# Redesigning a nanobody against bacterial thioredoxin

The target was bacterial thioredoxin: MAVVEITKNNIQEIVESNNMIILDFWATWCAPCRRFAPIFESVAAKHPDVIFGKIDTEAEVELADKFQIKSIPTLMIIKESDIIFSQPGALPEEIFEQIVVKAKEIDMEEVRRENS

The starting nanobody, numbered sequentially along its chain, was: EVQLVESGGGVVQPGRSLRLSCAASGFTFSIYSMHWVRQAPGKGLEWIGNIGTVGITNYNPSLKSLVTISRDDSTNTLYLQMNSLRAEDTAIYYCARDKRLLTVYSRDIGDLDSWGKGTLVTVSS

Predicted starting complex, target first:
């Protein structure tokens, strides 16, 4: 699936309807964000079973505040409604891919049980 | 139950090397970042470094030339290699689990939710 635009109007449905989503917080003035965009798109193409979404932090000030975004780009993974990864700064494609693969493999029920 | 057990400590002469191990059980080791922290006699905790789930390491800048952290997910074991040991490296060495899943770059102690009992290293001539 292609990268989707995420706003305050669709984020709740997207999080509730999908086991795992991956978020790129960005802005047009942010040169590192623009350099990361093709990496985000390349990994998204390799994982069509996962929602890859972008949040424009200038258009979505309230969402950025809710997620406590302090710098951009920020990469975040939400699985079964829990934030399981949050990384300020861009990642190289190979590192980002490894994180996505590991995130898909996490058994959240087992993690919650192990830590209850 | 989460358990972390350090081993490999002991008395060692200055200039020598030592490898510490931390055996982990009771949790899915491969998805957590792991840390080494030490405490010298009469001092506070000093963070040594960590290793993330994809093997990227981060070190306390003052120690980075002396230490190497590695992990073996197939044996649930965390390692600390220390080289060119000095008297000031005398400390109790702890391994600890980061509560955060899947961290890549982290230089802070963060929220270390499980700790071993530590292993004493004494550097003495």
């Amino acid at each position: 699936m292609a990268v989707v635009e995420i706003t305050k109007n669709n984020i709740q449905e997207i999080v509730e309807s999908n086991n795992m989503i991956i978020l790129d917080f960005w802005a047009t003035w942010c040169a590192p964000c623009r350099r990361f965009a093709p990496i985000f798109e390349s990994v998204a193409a390799k994982h069509p079973d996962v929602i890859f979404g972008k949040i424009d932090t200038e258009a979505e000030v309230e969402l950025a505040d809710k997620f406590q975004i302090k710098s951009i780009p920020t990469l975040m993974i939400i699985k079964e409604s829990d934030i399981i990864f949050s990384q300020p700064g861009a990642l190289p494609e190979e590192i980002f891919e490894q994180i996505v693969v590991k995130a898909k493999e996490i058994d959240m029920e087992e993690v919650r049980r192990e830590n209850s | 139950e989460v358990q972390l057990v350090e081993s490999g400590g002991g008395v060692v002469q200055p200039g020598r090397s030592l490898r510490l191990s931390c055996a982990a059980s009771g949790f899915t080791f491969s998805i957590y970042s792991m840390h080494w922290v030490r405490q010298a006699p009469g001092k506070g905790l000093e963070w040594i470094g960590n290793i993330g789930t994809v093997g990227i390491t981060n070190y306390n800048p003052s120690l980075k030339s002396l230490v190497t952290i590695s992990r073996d997910d197939s044996t649930n074991t965390l390692y600390l290699q220390m080289n060119s040991l000095r008297a000031e490296d005398t400390a109790i060495y702890y391994c600890a689990r980061d509560k955060r899943l899947l961290t890549v770059y982290s230089r802070d102690i963060g929220d270390l939710d499980s700790w071993g009992k530590g292993t004493l290293v004494t550097v003495s001539s």

All structures and outcomes here were predicted by computation, not measured in an experiment.

## Round 1: S33A, I56V and G110D

The substitutions S33A, I56V and G110D fell in the binder's three binding loops, CDR1, CDR2 and CDR3 respectively. Of the old residues, only I56 had a lasting target contact, against I95. With all three changes, the modelled complex seemed more tightly bound, and this design became the incumbent, the one to build on.

V56 still rested on target I95, A33 and D110 made no lasting contact, and binder L102 gained packing against target I99. The loops may have settled more snugly, but no single substitution can take the credit.

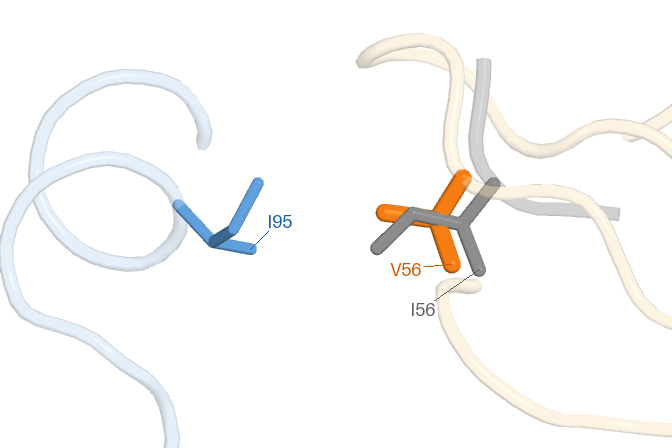
I56V beside target I95, with the old side chain in gray, the new one in orange and the target residue in blue. In every panel, a dashed line is a polar contact in that particular model; some don't hold up in repeat predictions, and the text doesn't count them.

## Round 2: T53A

T53A shortened a CDR2 threonine that lay against target K102. The predicted interface was likely better than the incumbent's, and the substitution was kept.

A53 only grazed K102, while binder I31 and L102 both picked up contact with that lysine. Binder V54 lost its contact with target I95. A smaller residue may have let the lysine's long side chain settle against the other loops.

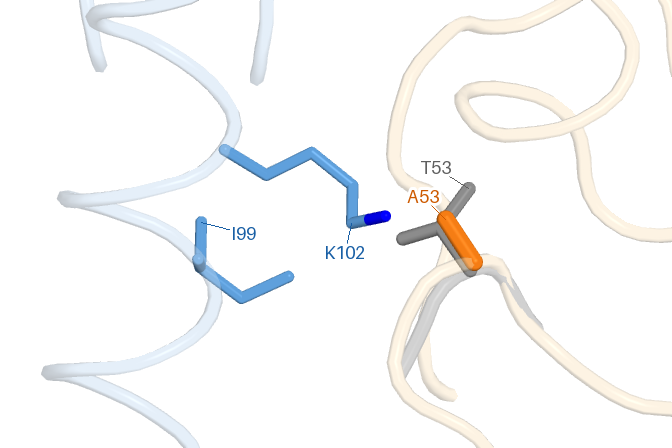
T53A with target I99 and K102.

## Round 3: V54I

V54I added a carbon to a CDR2 valine that sat against Q98 and I99 on a target helix. Predicted affinity was reduced, so valine stayed.

Isoleucine reached target I95 and K102 as well, but binder I31 lost target K102 and binder L101 lost target V111. The extra bulk may have gained local contacts at the expense of the fit elsewhere.

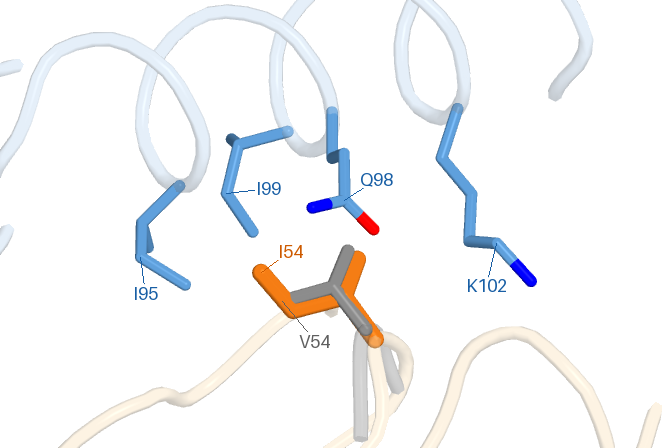
V54I with target I95, Q98, I99 and K102.

## Round 4: V54E, V56I and Y105G

This round combined V54E and V56I in CDR2 with Y105G in CDR3. V54 had touched target Q98 and I99, V56 target I95, and Y105 target L91. Predicted binding moved sharply downward, and the incumbent stood.

E54 kept only I99, I56 still met I95, and G105 had no lasting contact. Binder V104 also lost target F85, I95 and I99. Adding a charge and removing an aromatic ring could each have disturbed this hydrophobic patch, though the round did not separate their effects.

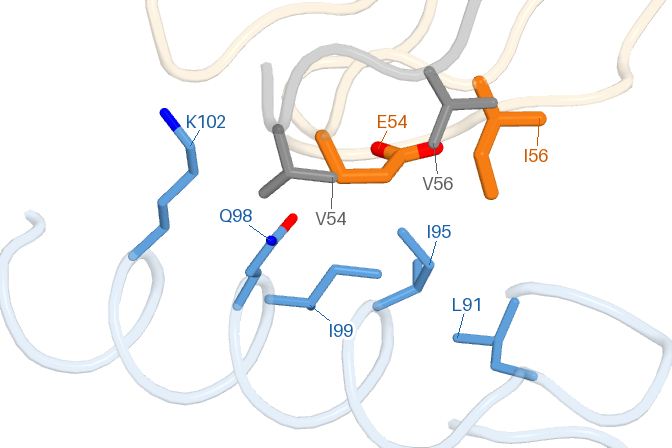
V54E and V56I with target L91, I95, Q98, I99 and K102.

## Round 5: V54E

V54E alone replaced the valine against target Q98 and I99 with a negatively charged glutamate. Compared with the incumbent, its computed binding was judged far worse, and it was dropped.

E54 touched target I95 instead of valine's partners, and target K102 traded its contact with binder I31 for closer packing on binder A53. Glutamate was thus enough to cause a large loss, probably because a carboxylate is costly to shield from water against a largely nonpolar surface.

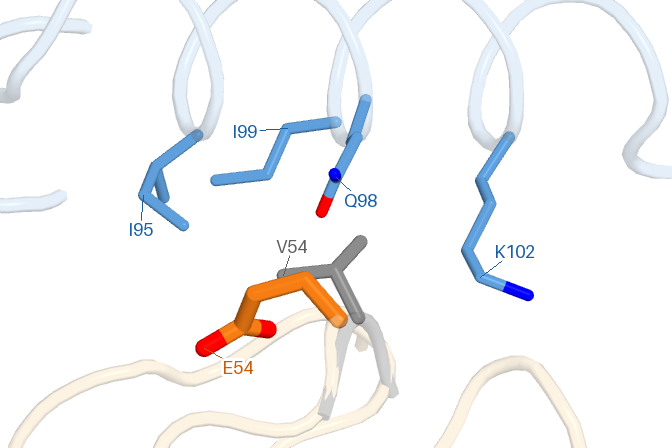
V54E with target I95, Q98, I99 and K102.

## Round 6: I31Y

I31Y put an aromatic ring in CDR1, where isoleucine had leaned on target K102 and I106. With it, the modelled complex seemed about as tightly bound, and the incumbent kept I31.

Y31 lay against target I106 and V111 and hydrogen-bonded to the backbone of target D107, while binder T28 gained a hydrogen bond to target E110. These gains may have been offset by losing the K102 contact and by stripping water from the polar groups.

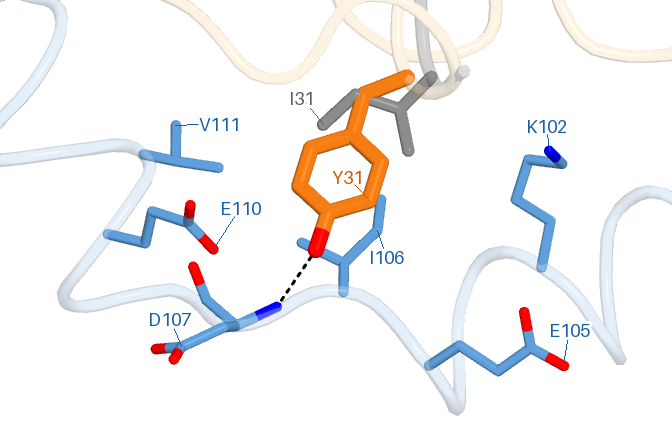
I31Y with target K102, E105, I106, D107, E110 and V111.

## Round 7: A53S

A53S added a hydroxyl to the CDR2 alanine that brushed target K102. The predicted interface was likely on a par with the incumbent's, so alanine remained.

S53 formed a backbone hydrogen bond with K102, to no evident benefit. Since serine matched alanine and alanine beat threonine, small size seemed to matter more here than polarity.

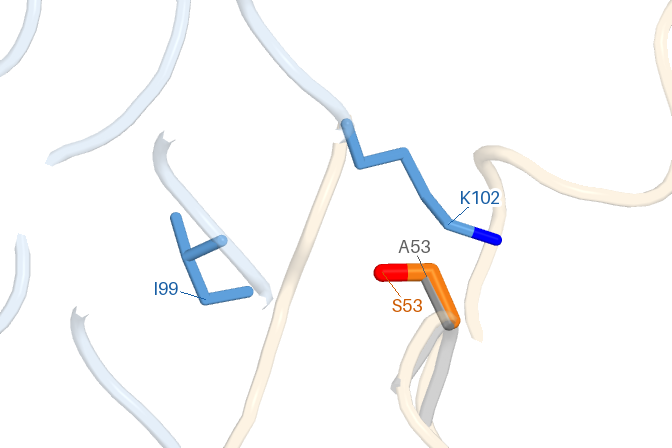
A53S with target I99 and K102.

## Round 8: G26R

G26R placed a long, positive side chain on a CDR1 position that only skimmed target E114. Predicted affinity was essentially unchanged, and the substitution was not kept.

Arginine likewise made only glancing contact with E114. The opposite charges apparently never formed a stable pair at this edge of the interface.

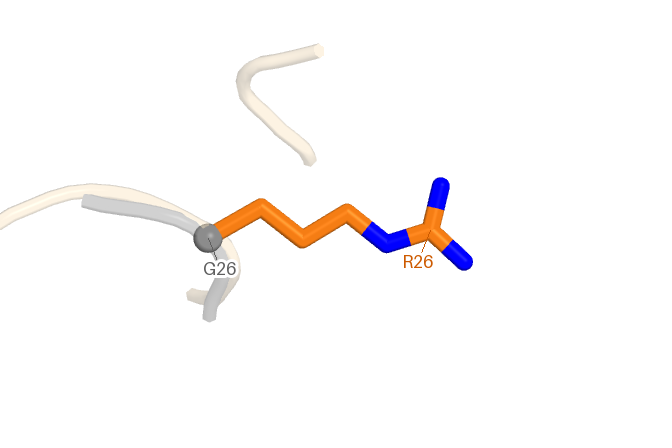
G26R, with no target residue near enough to be drawn.

## Round 9: V54Y

V54Y introduced a large aromatic residue where the CDR2 valine met target Q98 and I99. The direction of predicted binding was steeply downward, and the incumbent held.

The variant could not be placed reliably on the target, so its contacts are unknown. Alongside the isoleucine and glutamate results, this suggested a tight site suited to a compact, nonpolar side chain.

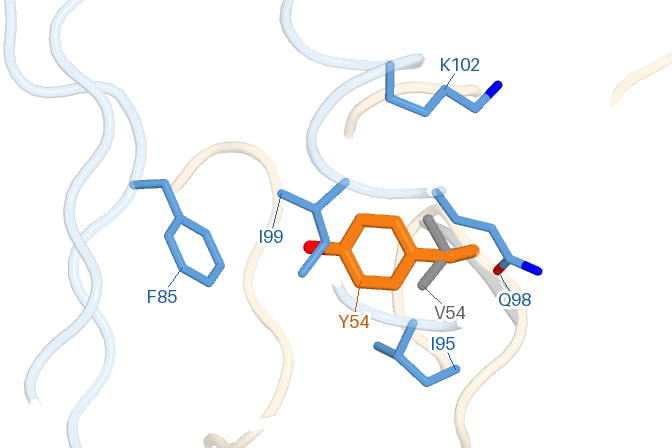
V54Y with target F85, I95, Q98, I99 and K102.

## Round 10: T28R, Y32T and L102F

T28R and Y32T changed CDR1 residues that hydrogen-bonded to target E114 and N115 respectively. L102F enlarged a CDR3 leucine nestled among target F85, I99, K102, A103 and I106. The variant's computed binding was judged much worse than the incumbent's, and it was set aside.

No dependable binding arrangement emerged. Lost hydrogen bonds, a phenyl ring crowding the leucine's pocket, or both could have been responsible.

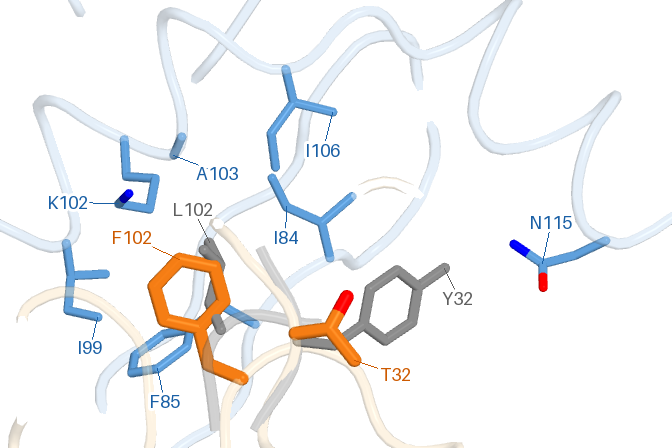
L102F and Y32T laid onto the earlier design's pose, with target I84, F85, I99, K102, A103, I106 and N115.

## Round 11: T103V

T103V swapped a hydroxyl for a methyl group at a CDR3 position with no persistent target contact. With this substitution, the modelled complex seemed more tightly bound, and the variant became the incumbent.

V103 made no persistent contact either, so the contacts do not explain the gain. One possibility is that valine steadied the loop between binder L102 and V104, both of which pressed on the target.

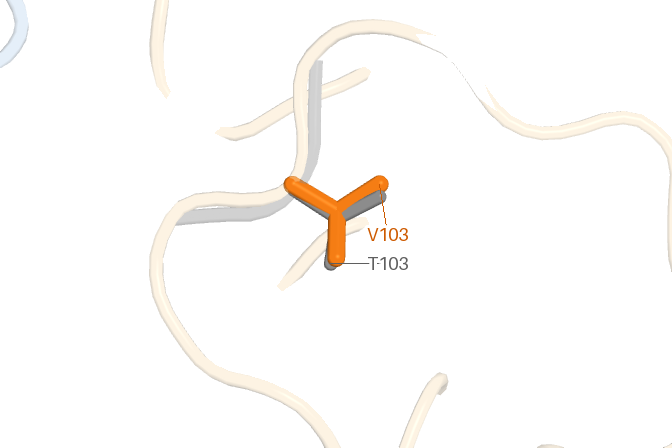
T103V, with no target residue close enough to show.

## Round 12: S30D, R97N and L102F

S30D in CDR1 came with R97N and L102F in CDR3. S30 had made a backbone hydrogen bond with target K102, R97 had hydrogen-bonded to target N115, and L102 had filled the pocket between target F85 and the helix. The predicted interface was likely far worse than the incumbent's, and none of the three was kept.

The modelled placement was too uncertain to read contacts from. Both variants carrying L102F fared badly, which casts suspicion on it, but it was never tested alone. The new charge at binder position 30 or the shorter side chain at 97 could also have hurt.

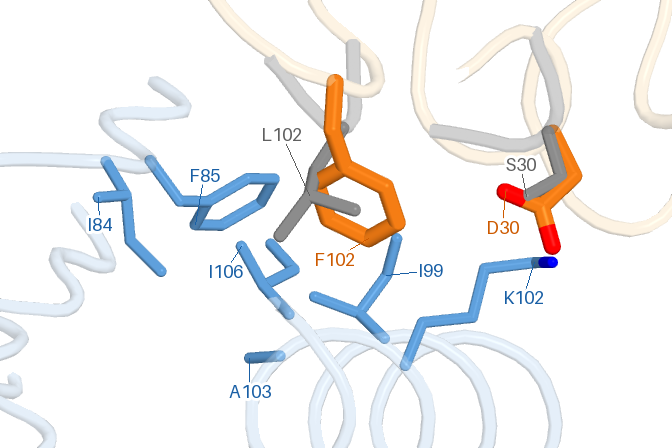
L102F and S30D laid onto the earlier design's pose, with target I84, F85, I99, K102, A103 and I106.

## Round 13: D111Y

D111Y replaced a CDR3 aspartate that had no stable contact with the target. Expected affinity stayed about the same, as did the choice of incumbent.

Tyrosine found no stable partner either, which probably explains why trading a charge for a ring mattered so little.

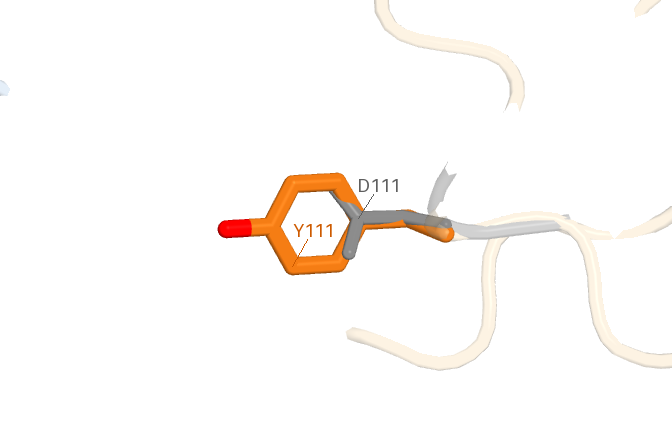
D111Y, with no target residue within drawing range.

## Round 14: Y105L

Y105L replaced a CDR3 tyrosine that lay against target Q87 and L91 and made a backbone hydrogen bond with Q87. Predicted binding fell sharply, so tyrosine stayed.

Leucine still touched Q87 but lost both L91 and the hydrogen bond. Hydrophobicity alone seemed insufficient: the broad ring may have spanned both target residues while holding the binder's backbone in position. The loss in round 4, which included glycine here, fits that reading.

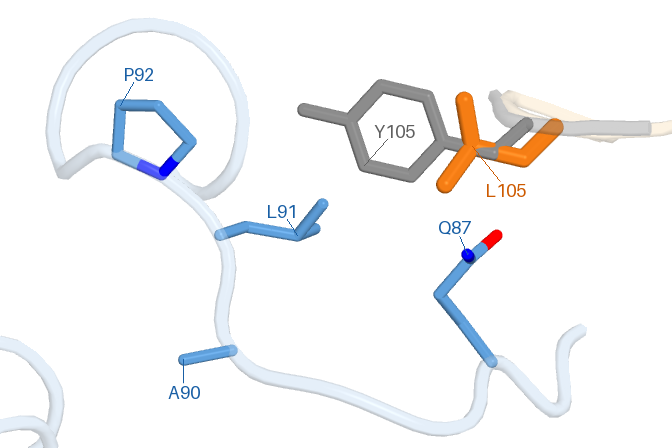
Y105L with target Q87, A90, L91 and P92.

## Round 15: T57R

T57R added a positive charge in CDR2, at a threonine that did not consistently touch the target. The variant's computed binding was judged roughly equivalent to the incumbent's, and threonine was retained.

Despite its length, arginine gained no consistent contact, suggesting that this position lay outside the binding surface.

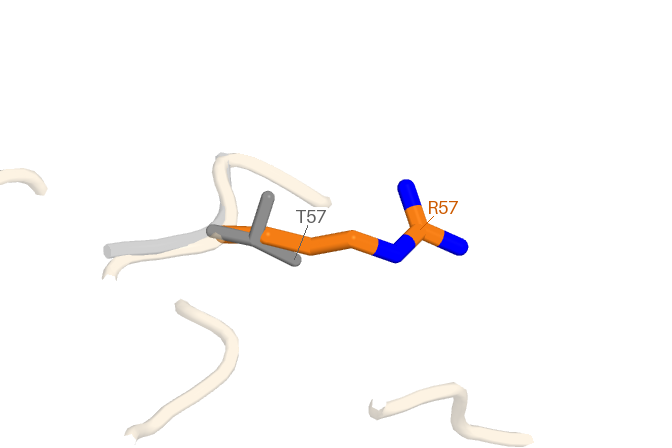
T57R, with no target residue near enough to appear.

## The final design and what the target favors

The best design was the incumbent from round 11, carrying S33A, T53A, I56V, T103V and G110D: EVQLVESGGGVVQPGRSLRLSCAASGFTFSIYAMHWVRQAPGKGLEWIGNIGAVGVTNYNPSLKSLVTISRDDSTNTLYLQMNSLRAEDTAIYYCARDKRLLVVYSRDIDDLDSWGKGTLVTVSS

It was predicted to bind far better than the starting nanobody, and its interface was modelled with confidence.

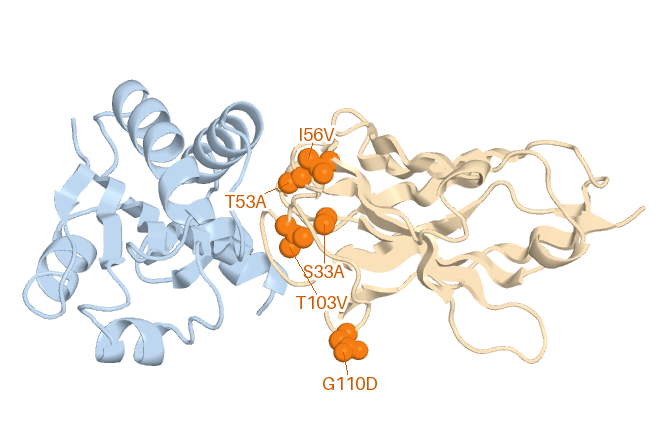
The whole final complex, with the target in pale blue, the binder in pale orange and the side chains that differ from the start as orange spheres.

The predictions favor a hydrophobic CDR3 covering the target's strand and neighboring helix. Binder L102 sat among target F85, I99, K102, A103 and I106. Binder L101 flanked it on target I84 and V111, and binder V104 on target F85, L91, I95 and I99. Binder position 105 favored tyrosine over leucine against target Q87 and L91, while valine at binder position 103 seemed to help indirectly.

Along the helix, the predictions favor compact CDR2 residues: alanine or serine at 53 and valine at 54. Valine at 56 covered target I95, although its own benefit was never isolated. At the rim, binder I31 rested on target I106 and could be exchanged for tyrosine. Hydrogen bonds ran from binder T28 to target E114, from binder S30 to target K102, and from binder Y32 and R97 to target N115.

The predictions argue against extra bulk or a negative charge at binder position 54, and against removing the ring at 105. More tentatively, they discourage enlarging L102 while replacing the hydrogen-bonding residues at the rim. Larger side chains at the binder's outlying positions 26, 57 and 111 brought no predicted gain.